The starting design is a 121-residue nanobody, modelled with all three CDRs and part of its framework against a DUF2283 domain-containing protein from Chthonomonadetes. Every structure and every effect on binding described here is computed, not measured.

Target sequence: MPSFELRYDEDNDVLEVTFASPDERLARSFALNDHIFLYADPSFNILAGMAFYNYSSLLLVSETELTELAGLSEAQRQACLNLLLDRPASLFFDLTDPDQLIARVIAPDLEPLVLSSYP

Starting nanobody: QVQLVESGGGLVQAGGSLRLSCAASGFTGGHLIVHWYRQAPGKEREWVAAIDVKKGVTHYADSVKGRFTISRDNAKNTVYLQMNSLKPEDTAVYYCNVIVLRDGGGIGPYWGQGTQVTVSA

Modelled complex:
């Protein structure tokens, strides 16, 4: 079972994701850009959640730039990119060009492998 | 039960046209986002185009912009990909992908089985 909760707010076009954490809920919000936010500890070791504003619009574009990562120190930027490359973040988000801070927002594939929902 | 049926693929000469269809059924509501992807043998899957079915907003990959047009027919619950000025490099299996945005989650994605497009030189 995935250890997260999804909440999509149709009125505001926001996807909120809360990840299960056995330790504690992290208090800090970090913007990746104007639309995408992480909830993580300051060292980027534990991802507590994500929020995607204008999610329908994010899903339409092939690329989104993670502009706020350019302002971090090299060490902090790399730690954040490492966090984003692995599950659970990679369920929502494909770092297509990490060196240029480029990603593509994706919908998580929550339908499992047993029966295709295609046919 | 959500079902997607792709059609319209085939063999065509370079410079020709095809129209792909993605017919969706079993949706009971929600805000649909539809993508077309393609995959050539031995290559990774490539995003082609997207439409927000509710708003009618479209986006295209640079490689197809100006040649391909994505559109919708809400009465038939169908999204189309009109492909003009086809080139041999457009040869691939084309997949539609549907995301359903609604309160409470359960947003997909749902994938079709693909339709083959072959463009001969």
């Amino acid at each position: 079972m995935p250890s997260f909760e999804l909440r999509y707010d149709e009125d505001n076009d926001v996807l909120e994701v809360t990840f299960a954490s056995p330790d504690e809920r992290l208090a800090r919000s970090f913007a990746l850009n104007d639309h995408i936010f992480l909830y993580a500890d300051p060292s980027f070791n534990i991802l507590a959640g994500m929020a995607f504003y204008n999610y329908s619009s994010l899903l339409l574009v092939s690329e989104t730039e993670l502009t706020e990562l350019a302002g971090l120190s090299e060490a902090q930027r790399q730690a954040c990119l490492n966090l984003l490359l692995d599950r659970p973040a990679s369920l929502f988000f494909d770092l297509t060009d990490p060196d240029q801070l480029i990603a593509r927002v994706i919908a998580p594939d929550l339908e499992p492998l047993v029966l295709s929902s295609y046919p | 039960q959500v079902q997607l049926v792709e059609s319209g693929g085939g063999l065509v000469q370079a410079g020709g046209s095809l129209r792909l269809s993605c017919a969706a059924s079993g949706f009971t509501g929600g805000h649909l986002i539809v993508h077309w992807y393609r995959q050539a043998p031995g290559k990774e899957r490539e995003w082609v185009a997207a439409i927000d079915v509710k708003k009618g907003v479209t986006h295209y990959a640079d490689s197809v912009k100006g040649r391909f047009t994505i559109s919708r027919d809400n009465a038939k619950n169908t999204v189309y990909l009109q492909m003009n000025s086809l080139k041999p490099e457009d040869t691939a299996v084309y997949y539609c992908n549907v995301i359903v945005l609604r309160d409470g989650g359960g947003i997909g994605p749902y994938w079709g089985q693909g339709t083959q497009v072959t463009v001969s030189a």

Numbering runs sequentially along each chain, not by an antibody scheme. Binder I33, A50, D52, V57 and H59 gather around L60 on a target helix. In CDR3, L101 lies against target Y8, Y55, S56 and L59, D103 meets target E10, and I99, I107 and P109 line the target's A107–D109 loop. Binder H35 hydrogen-bonds to the backbone of target L59, and binder Y37 to target R104. Each candidate adds script-chosen swaps to the template, meaning the best design so far.

Consider V57→T with Y110→N. Relative to the template, predicted affinity is sharply lowered. Binder V57 in CDR2 rests on target L60, while Y110 in CDR3 only grazes target Y118. Threonine puts a hydroxyl beside the leucine, which may be unfavorable, but the candidate has no reliable pose to confirm this.

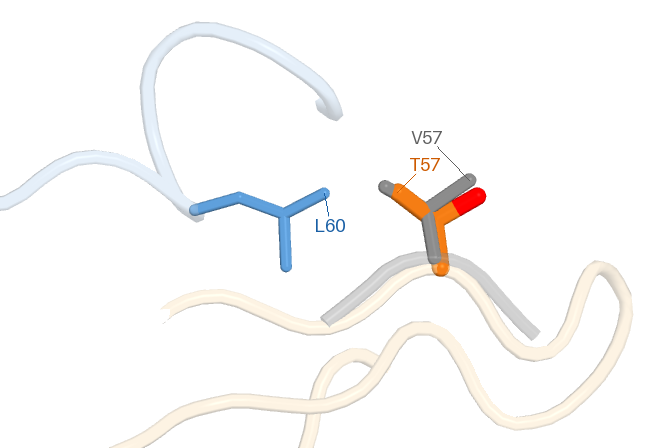
V57→T overlaid on the template's pose near target L60, with the old side chain gray, the new one orange and target residues blue. Throughout, dashed lines are the polar contacts of just the one model drawn; some don't hold up in repeat predictions, and the text doesn't count them.

For A50→I with L101→T, the predicted consequence for complex formation is a large loss. No convincing complex emerges. Threonine is probably too short and polar to replace L101 against target Y8, Y55, S56 and L59, and isoleucine may crowd target L60 where the small A50 fits.

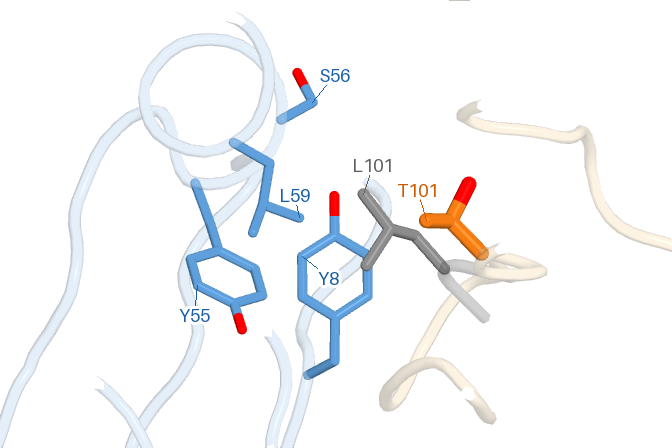
L101→T overlaid on the template's pose, with target Y8, Y55, S56 and L59.

Relative to the template, H59→K with R102→P makes the modelled interaction weaker. Binder H59 leans on target L60, and binder R102 only brushes target Y8 and E10. The new placement is uncertain, but lysine may cover the leucine less well than a ring does, and proline could distort CDR3.

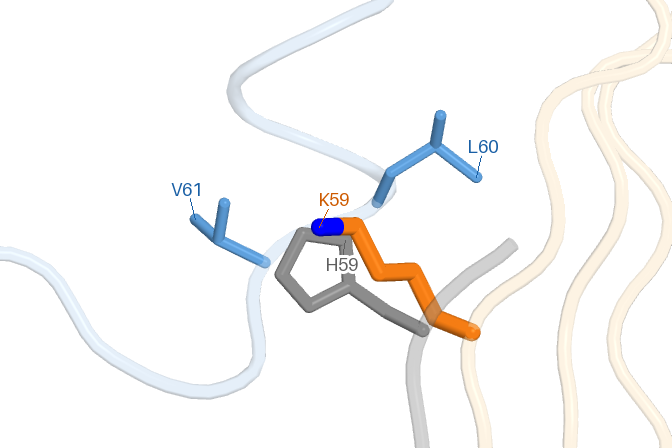
H59→K beside target L60 and V61.

Within the binder, I107→R with P109→H decreases predicted affinity. Position 107 moves from target P108 to L6, while H109 keeps proline's contacts with target A107 and D109 and hydrogen-bonds to the A107 backbone. Binder K55 gains a salt bridge to target D13, and binder G104 a backbone bond to target Y8. However, Y37 loses its bond to target R104, and the D103 backbone its bond to target E10. New polar contacts do not guarantee a better design.

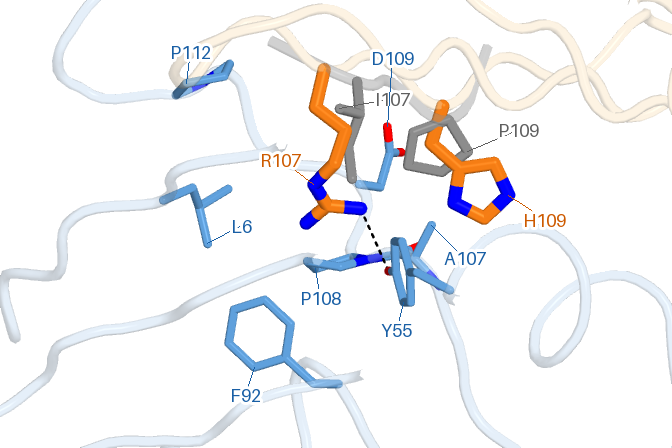
I107→R and P109→H among target residues including L6, A107, P108 and D109.

Consider I51→N with D103→G. Predicted affinity is about unchanged, and the template is kept. Binder position 51 hardly reaches target L60 either way. Glycine removes a negative charge near target D9 and E10 and keeps its backbone bond to E10, but gives up aspartate's side-chain bond and packing. These effects may cancel, alongside new contacts from binder I107 to target Y8 and binder P109 to target P108.

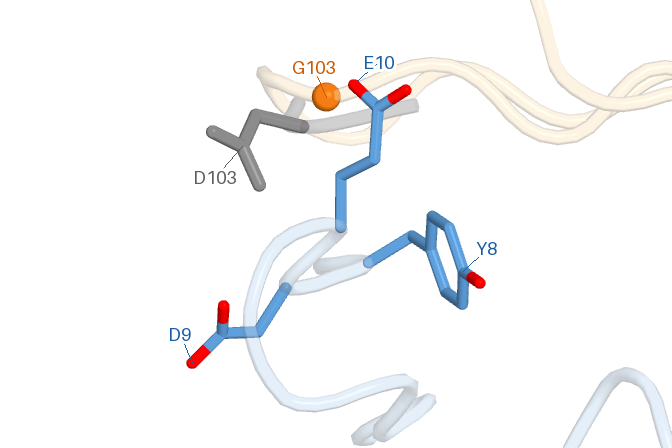
D103→G beside target Y8, D9 and E10.

For I33→V with L101→K, the computed result is a large loss of binding. Both original residues touch target S56 and L59, and I33 in CDR1 also reaches target L60. The candidate cannot be placed reliably. Lysine would bring charge into a largely nonpolar site, a plausible cost, though shortening I33 may contribute.

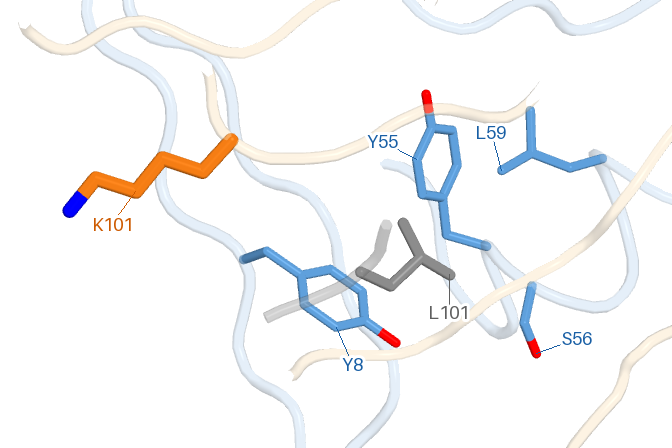
L101→K overlaid on the template's pose, with target Y8, Y55, S56 and L59.

Compared with the template, K55→R with P109→D makes the predicted interaction much weaker. Binder K55 is peripheral, skimming target D13 and S56, whereas P109 sits on target A107 and D109. An aspartate facing the target's aspartate could be repelled, although there is no dependable pose to check.

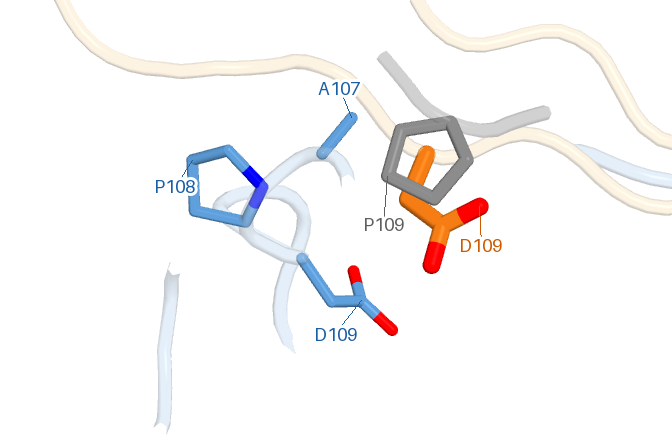
P109→D overlaid on the template's pose, with target A107, P108 and D109.

The pair A50→P and Y110→Q greatly decreases the binder's expected affinity. The complex is left ill-defined. A50 contacts target L60, and proline, lacking a backbone NH, may disturb the strand that presents it. Binder Y110 has little target contact but could help support CDR3.

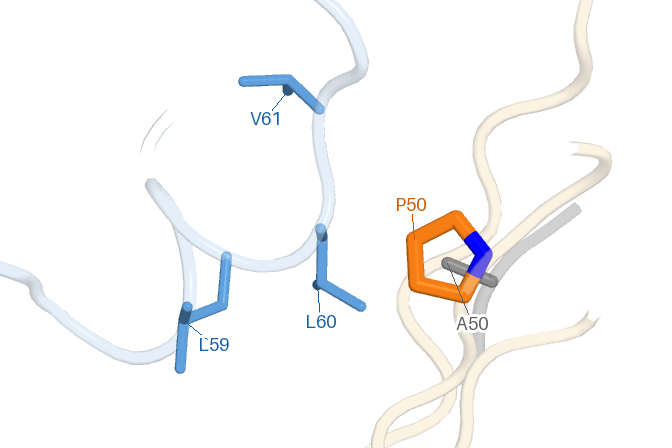
A50→P overlaid on the template's pose, with target L59, L60 and V61.

Consider D52→L with H59→L. Predicted affinity falls steeply, and no trustworthy pose remains. Both CDR2 residues flank target L60 in the template. Leucines might seem natural partners for it, but the shapes or polar groups of the originals may matter more than added hydrophobicity.

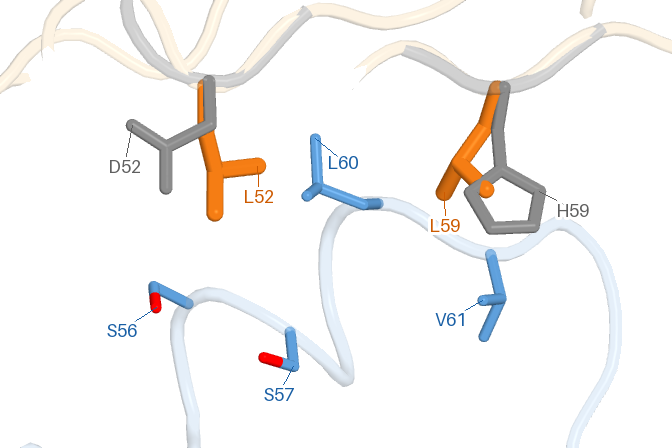
D52→L and H59→L overlaid on the template's pose, with target S56, S57, L60 and V61.

For I33→M with Y110→I, the modelled effect on complex formation is a large loss. Branched I33 fits against target S56, L59 and L60, and a longer, more flexible methionine may fit less snugly. With no settled pose and binder Y110 also replaced, the cause stays open.

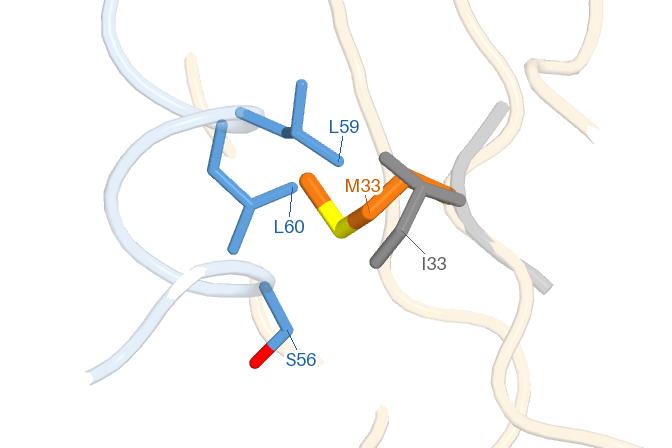
I33→M overlaid on the template's pose, with target S56, L59 and L60.

Relative to the template, H59→W with Y110→L makes the computed interaction far weaker. Tryptophan may be too bulky for histidine's place on target L60, though the new geometry is unclear. Polar and aliphatic replacements of binder Y110 have now fared equally badly, hinting that its ring matters despite scant target contact, but each comes with another swap.

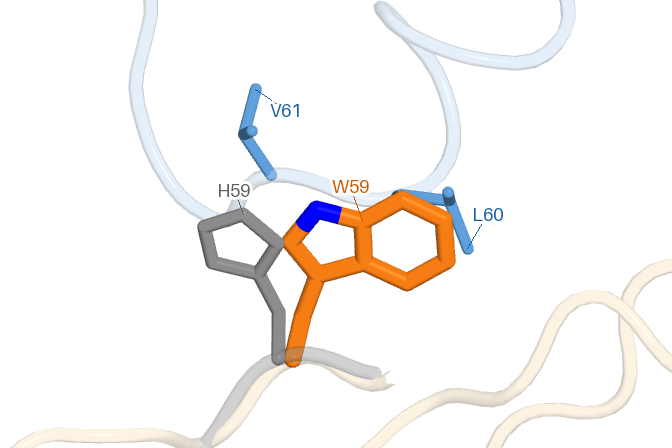
H59→W overlaid on the template's pose, with target L60 and V61.

Within CDR3, G108→Y with P109→N increases predicted affinity, and this candidate becomes the template. N109 trades proline's packing on target A107 and D109 for a hydrogen bond to the A107 backbone. G108 skims target P108 and L110, and the tyrosine finds no lasting partner, so any contribution from it may come through loop shape. Binder G104 now pairs backbones with target Y8 and I107 reaches target L15, while the D103 backbone releases target E10. A neutral amide plausibly suits this loop because it can donate a bond without adding negative charge.

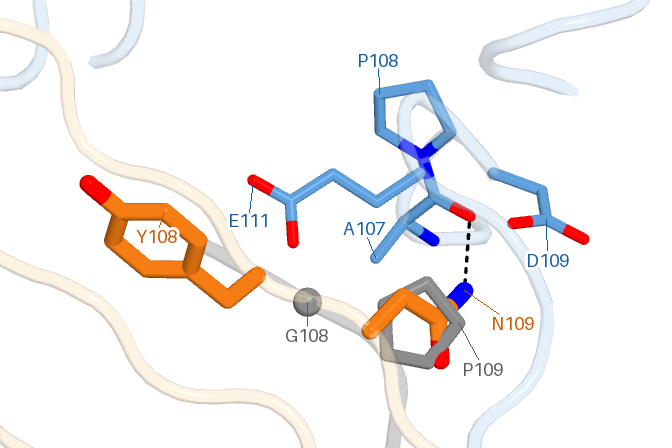
P109→N and G108→Y with target A107, P108, D109 and E111.

Consider V57→E with D103→N. Predicted affinity is raised, and both swaps are carried forward. E57 rests on target L60 as valine does. N103 keeps the packing on target E10 and the bond to its backbone, restores the bond from the binder's own backbone, and sheds the charge near target D9 and E10. Relieving repulsion while keeping a side chain, which glycine cannot do, is a likely explanation, though E57 may share the credit.

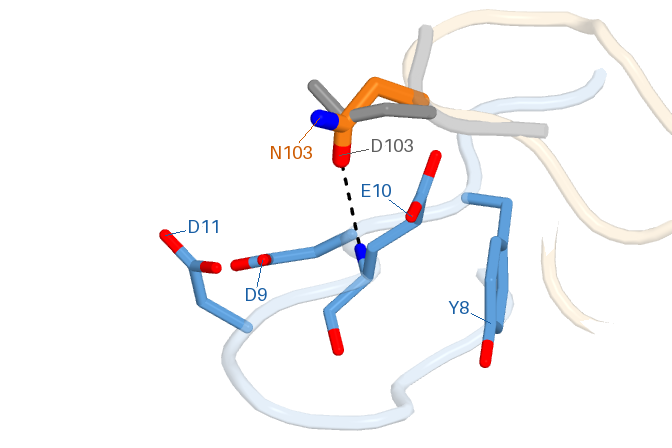
D103→N with target Y8, D9, E10 and D11.

For H31→K with G105→A, the predicted consequence is a gain in binding, and both swaps join the template. H31 in CDR1 only grazes target Y8 and S56, whereas K31 lies against target Y8 and E10. A long, positive side chain seems well matched to an aromatic ring beside an acidic patch. Binder position 105 stays at the fringe of target L6, while I33 regains contact with target L60 and I107 with target P108.

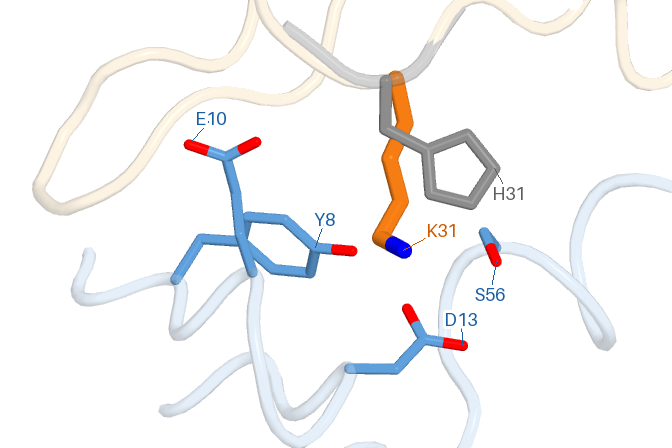
H31→K with target Y8, E10, D13 and S56.

Relative to this template, L101→F with G104→R makes the modelled interaction much weaker. F101 still touches target Y8, Y55, S56 and L59, and the new arginine keeps the backbone pairing with target Y8. Yet H35 and Y37 lose their bonds to target L59 and R104, and K31 leaves target E10 for S56. The larger side chains may shift the binder, at a cost that added contacts from its I33 and I107 do not repay.

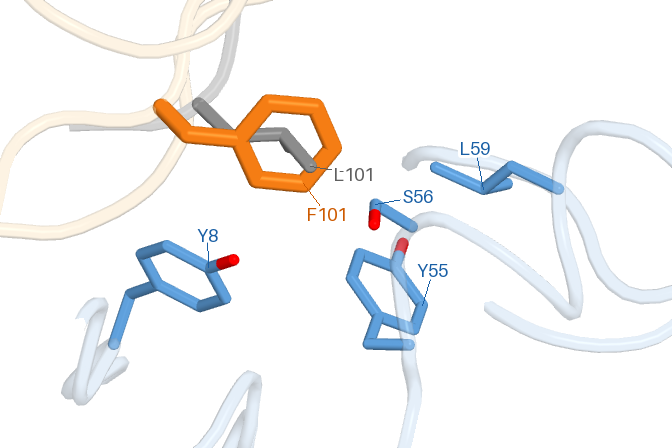
L101→F among target Y8, Y55, S56 and L59.

Within the binder, I99→S with N103→R greatly decreases predicted affinity. No credible pose is found. Serine would strip away much of I99's nonpolar contact with target L59 and A107. Arginine complements the charge of target E10, but may be too long to reproduce asparagine's hydrogen bonds to it.

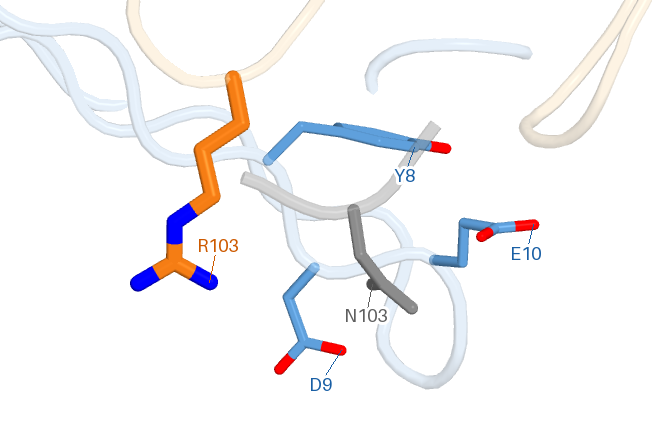
N103→R overlaid on the template's pose, with target Y8, D9 and E10.

Consider A50→N with N109→G. Expected affinity is sharply lowered. N50 stays on target L60 and adds a bond to its backbone, but G109 loses both the bond and the packing at target A107 and merely brushes target E111. Binder H35 and Y37 again lose their hydrogen bonds, and framework W47 leaves target S62, suggesting a disturbance across the interface.

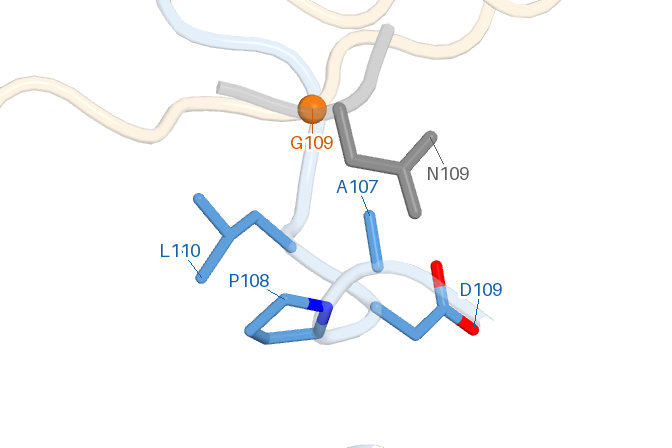
N109→G with target A107, P108, D109 and L110.

For L101→Y with G104→A, the computed outcome is a large loss of binding. The binder's position is unresolved. Tyrosine may overfill leucine's site among target Y8, Y55, S56 and L59, while alanine may hinder the conformation that lets G104 pair with the target Y8 backbone.

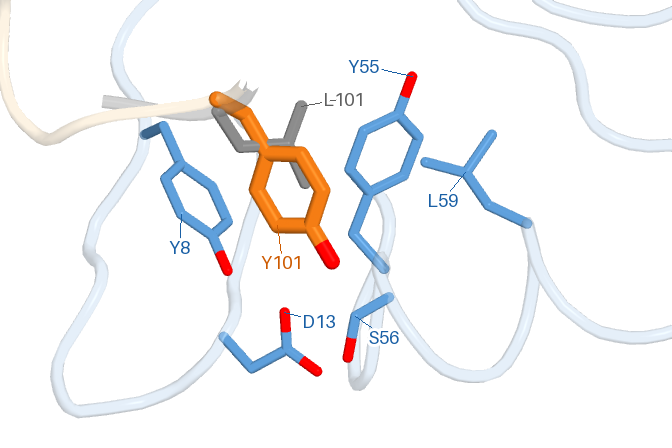
L101→Y with target Y8, D13, Y55, S56 and L59.

The best design overall carries H31→K, V57→E, D103→N, G105→A, G108→Y and P109→N. It is predicted to bind far better than the start, with a confidently modelled interface.

Final nanobody: QVQLVESGGGLVQAGGSLRLSCAASGFTGGKLIVHWYRQAPGKEREWVAAIDVKKGETHYADSVKGRFTISRDNAKNTVYLQMNSLKPEDTAVYYCNVIVLRNGAGIYNYWGQGTQVTVSA

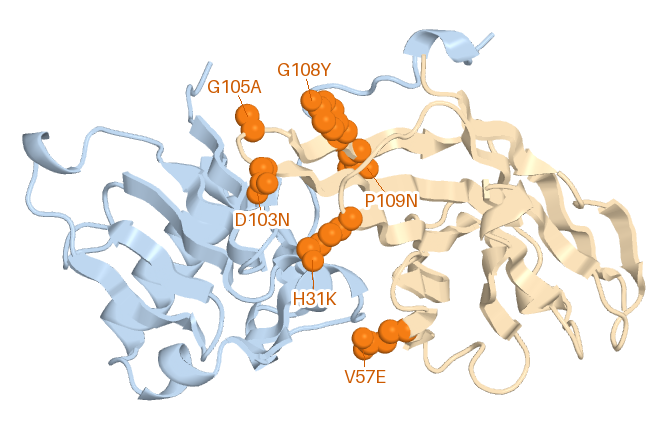
The final complex, with the target pale blue, the binder pale orange and side chains that differ from the start as orange spheres.

Against this target, the predictions favor a closely fitted nonpolar core bordered by hydrogen bonds, though the paired swaps make each single-position preference an inference. The core is binder L101 against target Y8, Y55, S56 and L59, I99 on target L59 and A107, and I33, a small A50, D52 and H59 around target L60, where position 57 accepts glutamate. Binder I107 adds nonpolar contact with target L6, Y8, L15 and P108, and Y110 ends up on target L113. At the border, the models favor neutral amides at binder 103 and 109 to bond with target E10 and the A107 backbone, lysine at 31 beside target Y8 and E10, and glycine at 104 pairing with the target Y8 backbone.

The predictions argue against polar, charged or aromatic replacements for binder L101, larger residues at 50, acidic residues at 103 or 109, and giving up Y110. They also favor preserving the bonds from binder H35 and Y37 to target L59 and R104, since candidates that lose them fare worse even when they gain contacts elsewhere.